Substitutions in a minibinder against NADPH-dependent 7-cyano-7-deazaguanine reductase

The target is NADPH-dependent 7-cyano-7-deazaguanine reductase.

Target sequence: MANDLPEKHGTKLIAEAKLEPIEFKYQDPPSLIYFTCPEGTSLCPRSGFPDFWTAHIWYVPQKYLVELKSLKIYINKFRNESHYHEELAHLILRDLVEVLRPHYLKIVMDYTRRGNIQTDVIVERFEPSYQGPRAPEWKVRYDFR

Starting minibinder: QDYDDDKDYDIKIYEFQQGDKYYFAILVYQNGKLILKFMFPADDDGLEKLNKLYDLVIEWIEKQ

The two are predicted to dock like this:
């Protein structure tokens, strides 16, 4: 068993700590679940310095909830990884969708203001016919259309 | 404090869905007023375009 894990495969698993699902029994009425992960950090590929952020995550589960200890570990692994501001939210969204397959998911990466610049990254995913609860608009109302 | 802090910038980066396609947008606010708006498809090159555009916005802000 131990010799079935090549060094590269084991290193990859450690670097990509896995989100774990929990089976969700109570799907009616739909639940809008909200987490904040306020102690996020990752390395900035542009400067080499740490970025600091709060991840705001809203989802409406279908079959699965995210197991909270695995989410904590998953978020903390980014502290040793280089990620562009504009991309990290999309990575987290993709990973959560893959594990949870929720009806609805929204992530806001609220980066700590650096000097006179604030950056927020807002990503949202839902089925085209989705009619359930949604996360509120983030800070400023704007209609893209 | 008397400083040129009057130019605060908020950059909001969105991914949104229109029909069965996804788009990226960058909205740049100066002191709460929308001053720049970019929108383009989240296609195969979309993240690369987003990265380059974000860098250009930061560079532009830093020259103000």
């Amino acid at each position: 068993m131990a010799n079935d894990l090549p060094e590269k495969h084991g290193t990859k698993l450690i670097a990509e700590a896995k989100l774990e699902p929990i089976e969700f029994k109570y799907q009616d009425p739909p639940s809008l679940i909200y987490f904040t992960c306020p102690e996020g950090t990752s390395l900035c590929p542009r400067s080499g310095f740490p970025d600091f952020w709060t991840a705001h995550i809203w989802y409406v589960p279908q079959k699965y909830l995210v197991e909270l200890k695995s989410l904590k570990i998953y978020i903390n692994k980014f502290r040793n990884e280089s990620h562009y501001h504009e991309e990290l939210a999309h990575l987290i969204l993709r990973d959560l969708v893959e594990v949870l397959r929720p009806h609805y998911l929204k992530i806001v990466m609220d980066y700590t203001r650096r000097g006179n610049i604030q950056t927020d990254v807002i990503v949202e995913r839902f089925e085209p016919s989705y009619q359930g609860p949604r996360a509120p608009e983030w800070k400023v109302r704007y209609d893209f259309r | 404090q008397d400083y040129d802090d009057d130019k605060d910038y908020d950059i909001k980066i969105y991914e949104f869905q229109q029909g069965d396609k996804y788009y990226f947008a960058i909205l740049v606010y100066q002191n709460g007023k929308l001053i720049l708006k970019f929108m383009f498809p989240a296609d195969d090159d979309g993240l690369e375009k987003l990265n380059k555009l974000y860098d250009l916005v930061i560079e532009w802000i830093e020259k103000q």

All structures and binding outcomes here come from computation, and none has been measured.

1. The first trial makes K12H in the binder's first strand, where the lysine forms a salt bridge with target D120 and rests against target V140. The variant is predicted to engage the target more strongly than the starting design. Histidine hydrogen bonds to D120, keeps V140 and adds target I122, W138 and K139. A compact ring probably fits this partly hydrophobic patch better than a flexible lysine while still giving the aspartate a partner. K12H becomes the baseline.

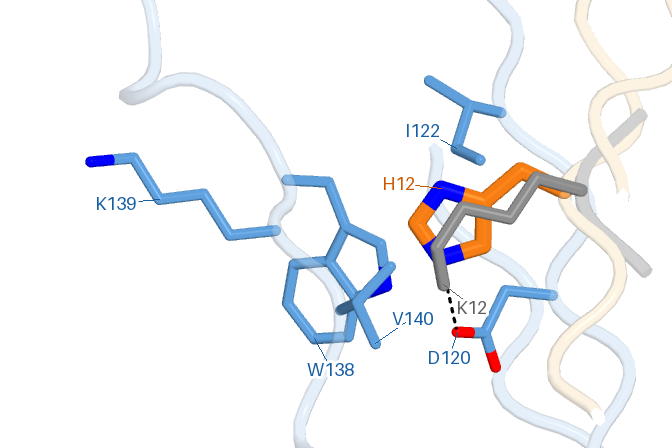
K12H beside target D120, I122, W138, K139 and V140, with the old side chain in gray, the new one in orange and target residues in blue. Each close-up shows one of several predicted models, with close polar atoms joined by dashes; the text goes by what most predictions agree on, which may be fewer bonds.

2. Next come Q17N and Y29I. Binder Q17 touches target F126 and hydrogen bonds to its backbone, while Y29, in the second strand, meets target V140. The predicted binding verdict is neutral. Asparagine keeps the hydrogen bond but loses the packing, and isoleucine still reaches V140, so smaller side chains seem adequate. Neither is kept.

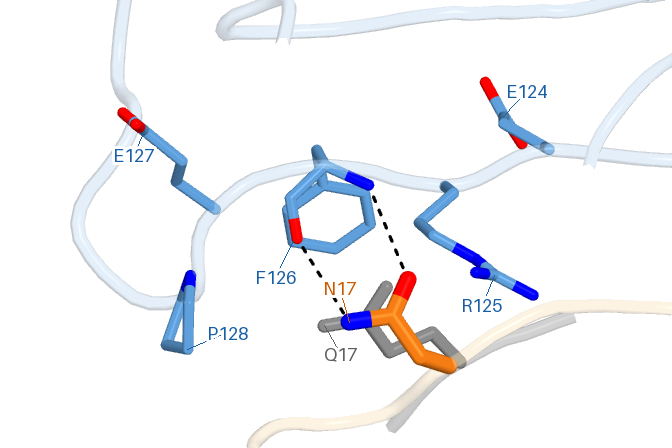
Q17N near target E124, R125 and F126.

3. This trial pairs D10T and Y14M in the first strand. Binder D10 lies against target Q118 and V140, close to the like charge of target D120, and Y14 touches target I122. The pair produces tighter predicted binding. Threonine keeps Q118 and V140 without the repulsion, and methionine keeps I122. Charge relief and threonine's liking for strands are plausible reasons, though neither substitution is tested alone. Both join the baseline.

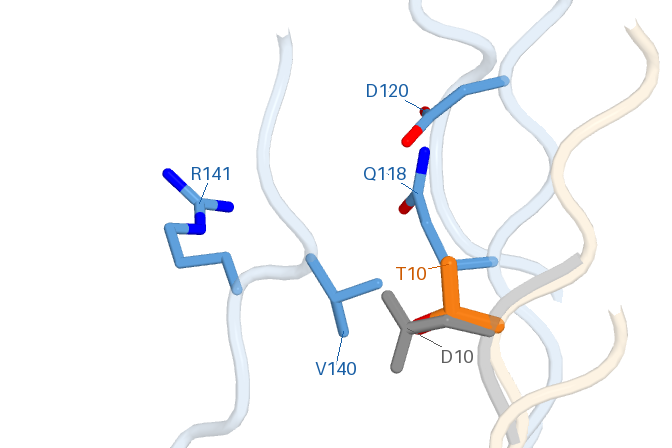
D10T with target Q118, D120, V140 and R141.

4. I13R changes the first strand and Y54E the helix. Binder I13 sits against target E86, T119 and V121, while Y54 touches target R46 and hydrogen bonds to T119. If these go ahead, the baseline is expected to be by far the better binder. Arginine keeps the backbone pairing but loses T119 and forms no salt bridge with E86. Glutamate trades R46 and T119 for target H85 and lands near the negative E86. Charges probably suit this closely packed region poorly, and both are dropped.

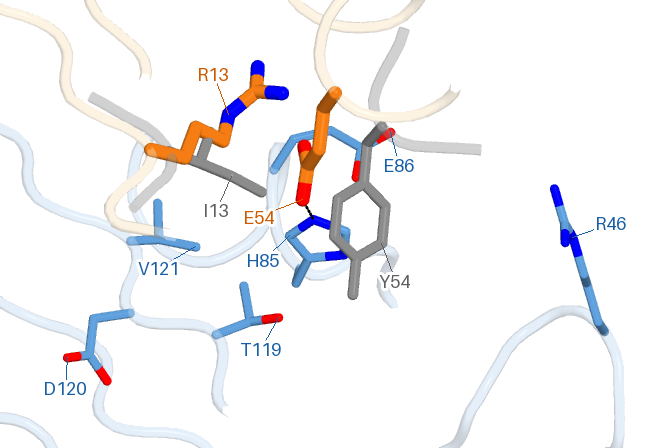
I13R and Y54E among target R46, H85, E86, T119 and V121.

5. The substitutions here are E15P and D55V. Binder E15 pairs its backbone with target I122 and E124, touches V123, hydrogen bonds to H90 and forms a salt bridge with R125. In the helix, D55 has a salt bridge to target R46. The variant shows a large predicted affinity loss. Proline retains only V123, and valine has no lasting contact with the target. Proline lacks a backbone NH, so broken strand pairing is the likely main cost, although the lost salt bridges may contribute. The baseline stays.

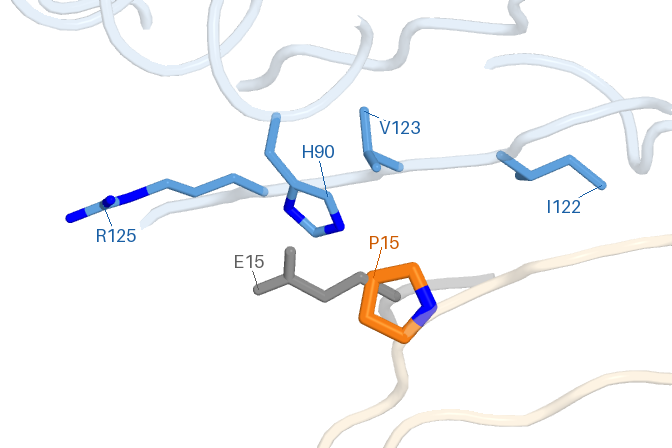
E15P with target H90, I122, V123 and R125.

6. E15Y comes with N51H. Binder E15 has the contacts just described, and N51, in the helix, touches target E86 and hydrogen bonds to E87. Predicted binding improves. Tyrosine preserves the backbone pairing and lies against target H90, L93 and V123, giving up the polar bonds to H90 and R125. Histidine hydrogen bonds to target R46 and E86 and touches Y84. Fuller hydrophobic cover, the new hydrogen bonds or both could explain the gain. Both enter the baseline.

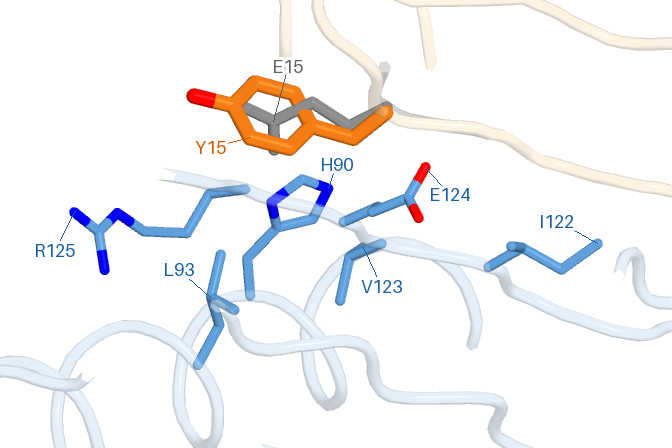
E15Y with target H90, L93, V123 and R125.

7. Now take D4W and Y9H. Binder D4 is a loop residue with no persistent target contact, and Y9 pairs through its backbone with target N116 and Q118. The variant is predicted to engage the target less strongly than the baseline. Tryptophan finds no partner and histidine keeps the pairing, so their own contacts do not explain the drop. Elsewhere, binder K7 and Q17 lose hydrogen bonds to the target, perhaps through a small shift in pose. Neither substitution is kept.

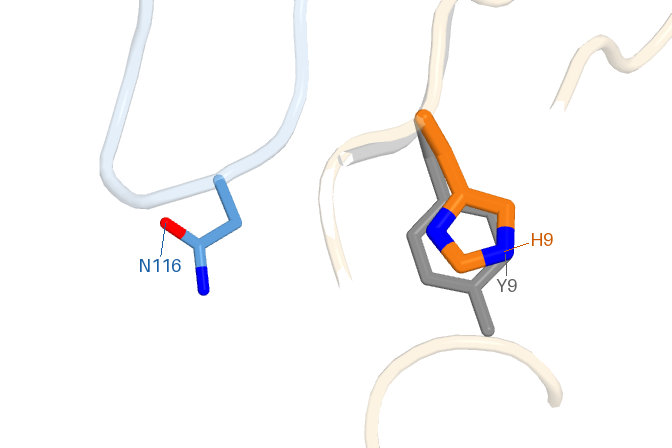
Y9H beside target N116.

8. D8N alters a binder loop residue that forms a salt bridge with target R113. Its predicted binding verdict is neutral. Asparagine only grazes R113 and N116 on the target, which suggests that this peripheral charge pair contributes little. The baseline is unchanged.

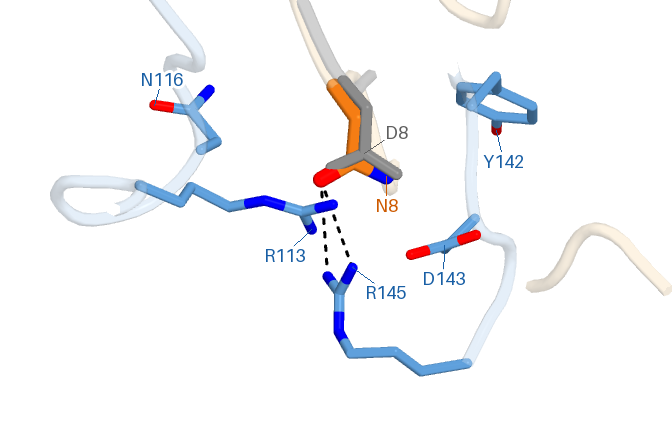
D8N near target R113, N116 and Y142.

9. M14Y restores the original tyrosine, alongside D55M. Binder M14 touches target I122, and D55 has its salt bridge to target R46. Together they leave predicted binding essentially unaltered. Tyrosine still meets I122, and methionine lies along R46 without pairing with its charge. Unless the effects cancel, that bridge is dispensable and the gain in trial 3 owes more to D10T. Neither is adopted.

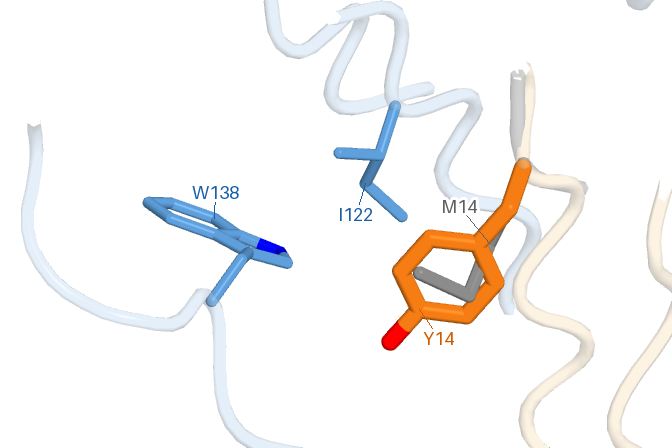
M14Y with target I122 and W138.

10. Y9W changes the binder residue whose backbone pairs with target N116 and Q118. With it, the baseline is expected to be about matched as a binder. Tryptophan keeps the pairing and also touches target I117, but that extra contact at the start of the strand apparently adds little. Y9 stays.

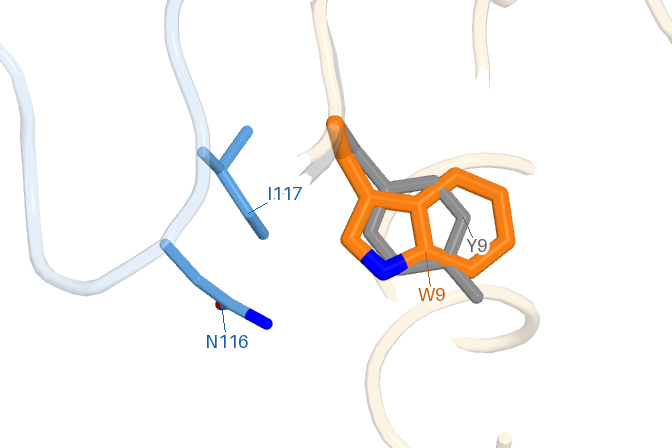
Y9W beside target N116 and I117.

11. This trial combines Y15S and I61Q. Binder Y15 covers target H90, L93 and V123, and I61, late in the helix, rests on target I117. The result is a large predicted affinity loss. Serine keeps the strand pairing and hydrogen bonds to H90 but cannot reach L93, while glutamine hardly meets I117. Both reduce hydrophobic cover, a likely cause that cannot be assigned to either alone. Both are discarded.

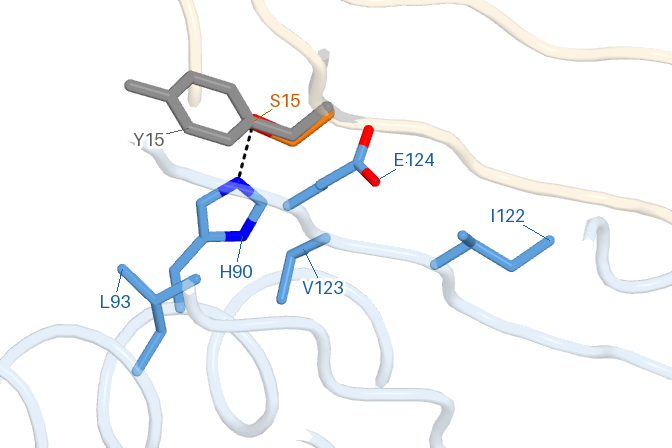
Y15S with target H90, L93 and V123.

12. Next are I11N and Y22W. Binder I11 lies against target I117 and pairs its backbone with Q118 and D120. Y22, in the second strand, only brushes target E124, R125 and F126. Predicted binding suffers badly. Tryptophan makes fuller contact with those residues, while asparagine keeps the pairing but leaves I117 for T119, and binder Y15 loses target L93. A polar group in place of I117's hydrophobic partner is the likelier culprit, though it is not isolated. The baseline stands.

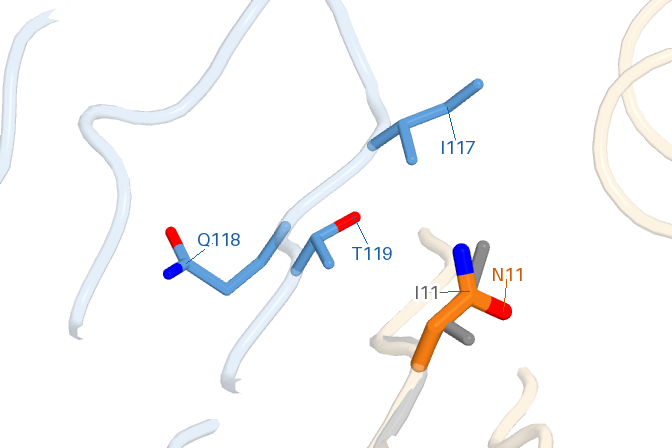
I11N with target I117, Q118 and T119.

13. N31D and L47M affect a loop and the helix. Binder N31 touches target Y142, and L47 touches target H90. The variant is predicted to engage the target about as strongly as the baseline. Aspartate keeps Y142, and methionine keeps H90 while adding target E87. These similarly sized replacements seem to do much the same jobs, and neither is kept.

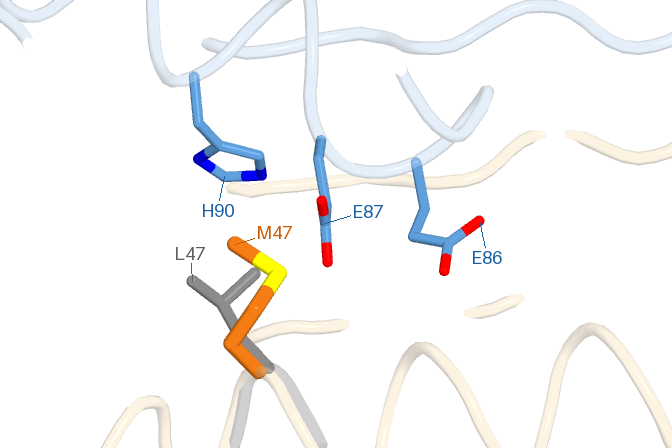
L47M near target E86, E87 and H90.

14. D4V changes the binder loop aspartate that has no regular partner on the target. The predicted verdict on binding is neutral. Valine makes no stable contact either, as fits a position outside the interface. D4 stays.

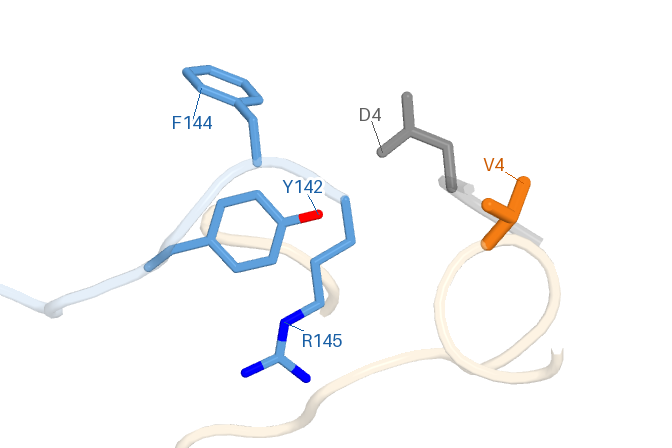
D4V with target Y142, F144 and R145.

15. M14Q is paired with L50Y. Binder M14 touches target I122, and L50, in the helix, sits against target E86. They produce much weaker predicted binding. Glutamine still meets I122, but tyrosine has no sustained target contact, and binder Y15 and L47 lose target L93 and H90 respectively. The bulkier ring may disturb how the helix sits, though a more polar neighbor for I122 could also cost something. Both are dropped.

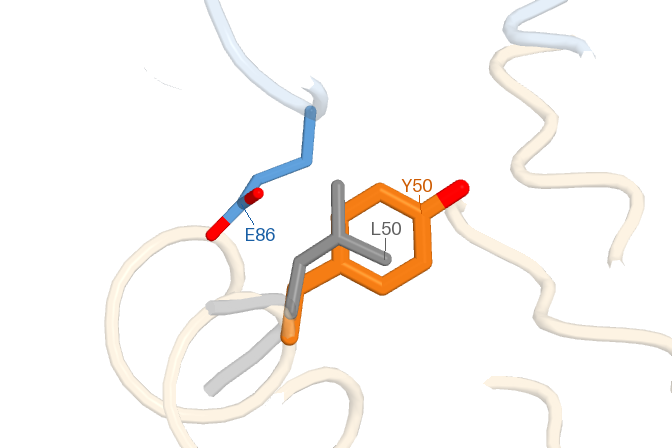
L50Y beside target E86.

16. Here the substitutions are Y9F and F24W. Binder Y9 pairs with target N116 and Q118, and F24, in the second strand, touches target H90. If they go ahead, the baseline is expected to remain the better binder. Both new residues keep those contacts, but binder I13 loses target T119 and L47 loses H90. Those same losses accompany a neutral result in trial 9, so the contacts leave this drop unexplained. Neither is adopted.

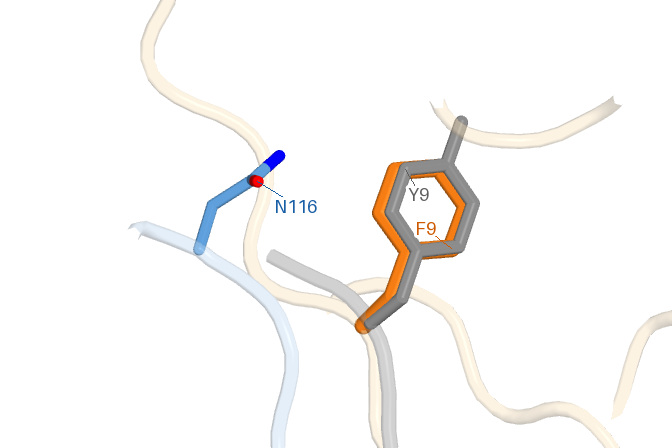
Y9F beside target N116.

17. D8N returns with L47A. Binder D8 forms the salt bridge with target R113, and L47 touches target H90. The variant shows approximate parity in predicted affinity. Asparagine now hydrogen bonds to R113, and alanine falls short of the target. Since D8N is also neutral alone, L47's contact appears expendable. The baseline is retained.

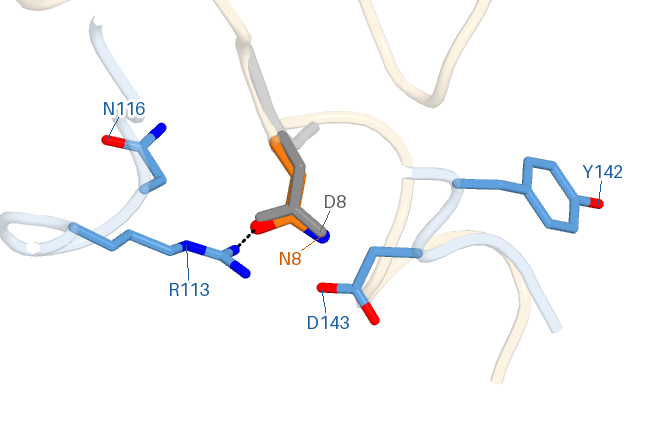
D8N with target R113, N116, Y142 and D143.

The best design overall is the baseline from trial 6, carrying D10T, K12H, Y14M, E15Y and N51H. It is predicted to bind far better than the start, with a confidently modelled interface.

Final minibinder: QDYDDDKDYTIHIMYFQQGDKYYFAILVYQNGKLILKFMFPADDDGLEKLHKLYDLVIEWIEKQ

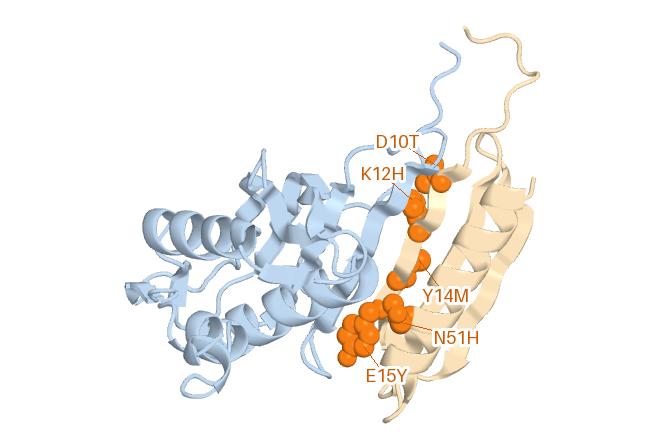
The final complex, with the target in pale blue, the binder in pale orange and side chains that differ from the start as orange spheres.

The predictions favor a binder strand that pairs from positions 9 to 15 with the target backbone from N116 to E124. On one face, they favor hydrophobic I11 and I13 against target I117 and V121, and an aromatic Y15 over target H90, L93 and V123. On the other, they favor an uncharged T10 near target D120, a histidine at 12 that can both hydrogen bond to D120 and touch I122 and V140, and methionine or tyrosine at 14. In the helix, the favored design has L50 and H51 at target E86, Y54 at H85 and T119, and isoleucines 58 and 61 on I117.

The salt bridges from binder positions 8 and 55 look optional, as does the contact from 47. The largest predicted losses all come from paired substitutions, so the cautions are inferences: avoid proline in the pairing strand, charges at 13 and 54, a small polar residue at 15, polar replacements facing target I117, and a bulky ring at 50.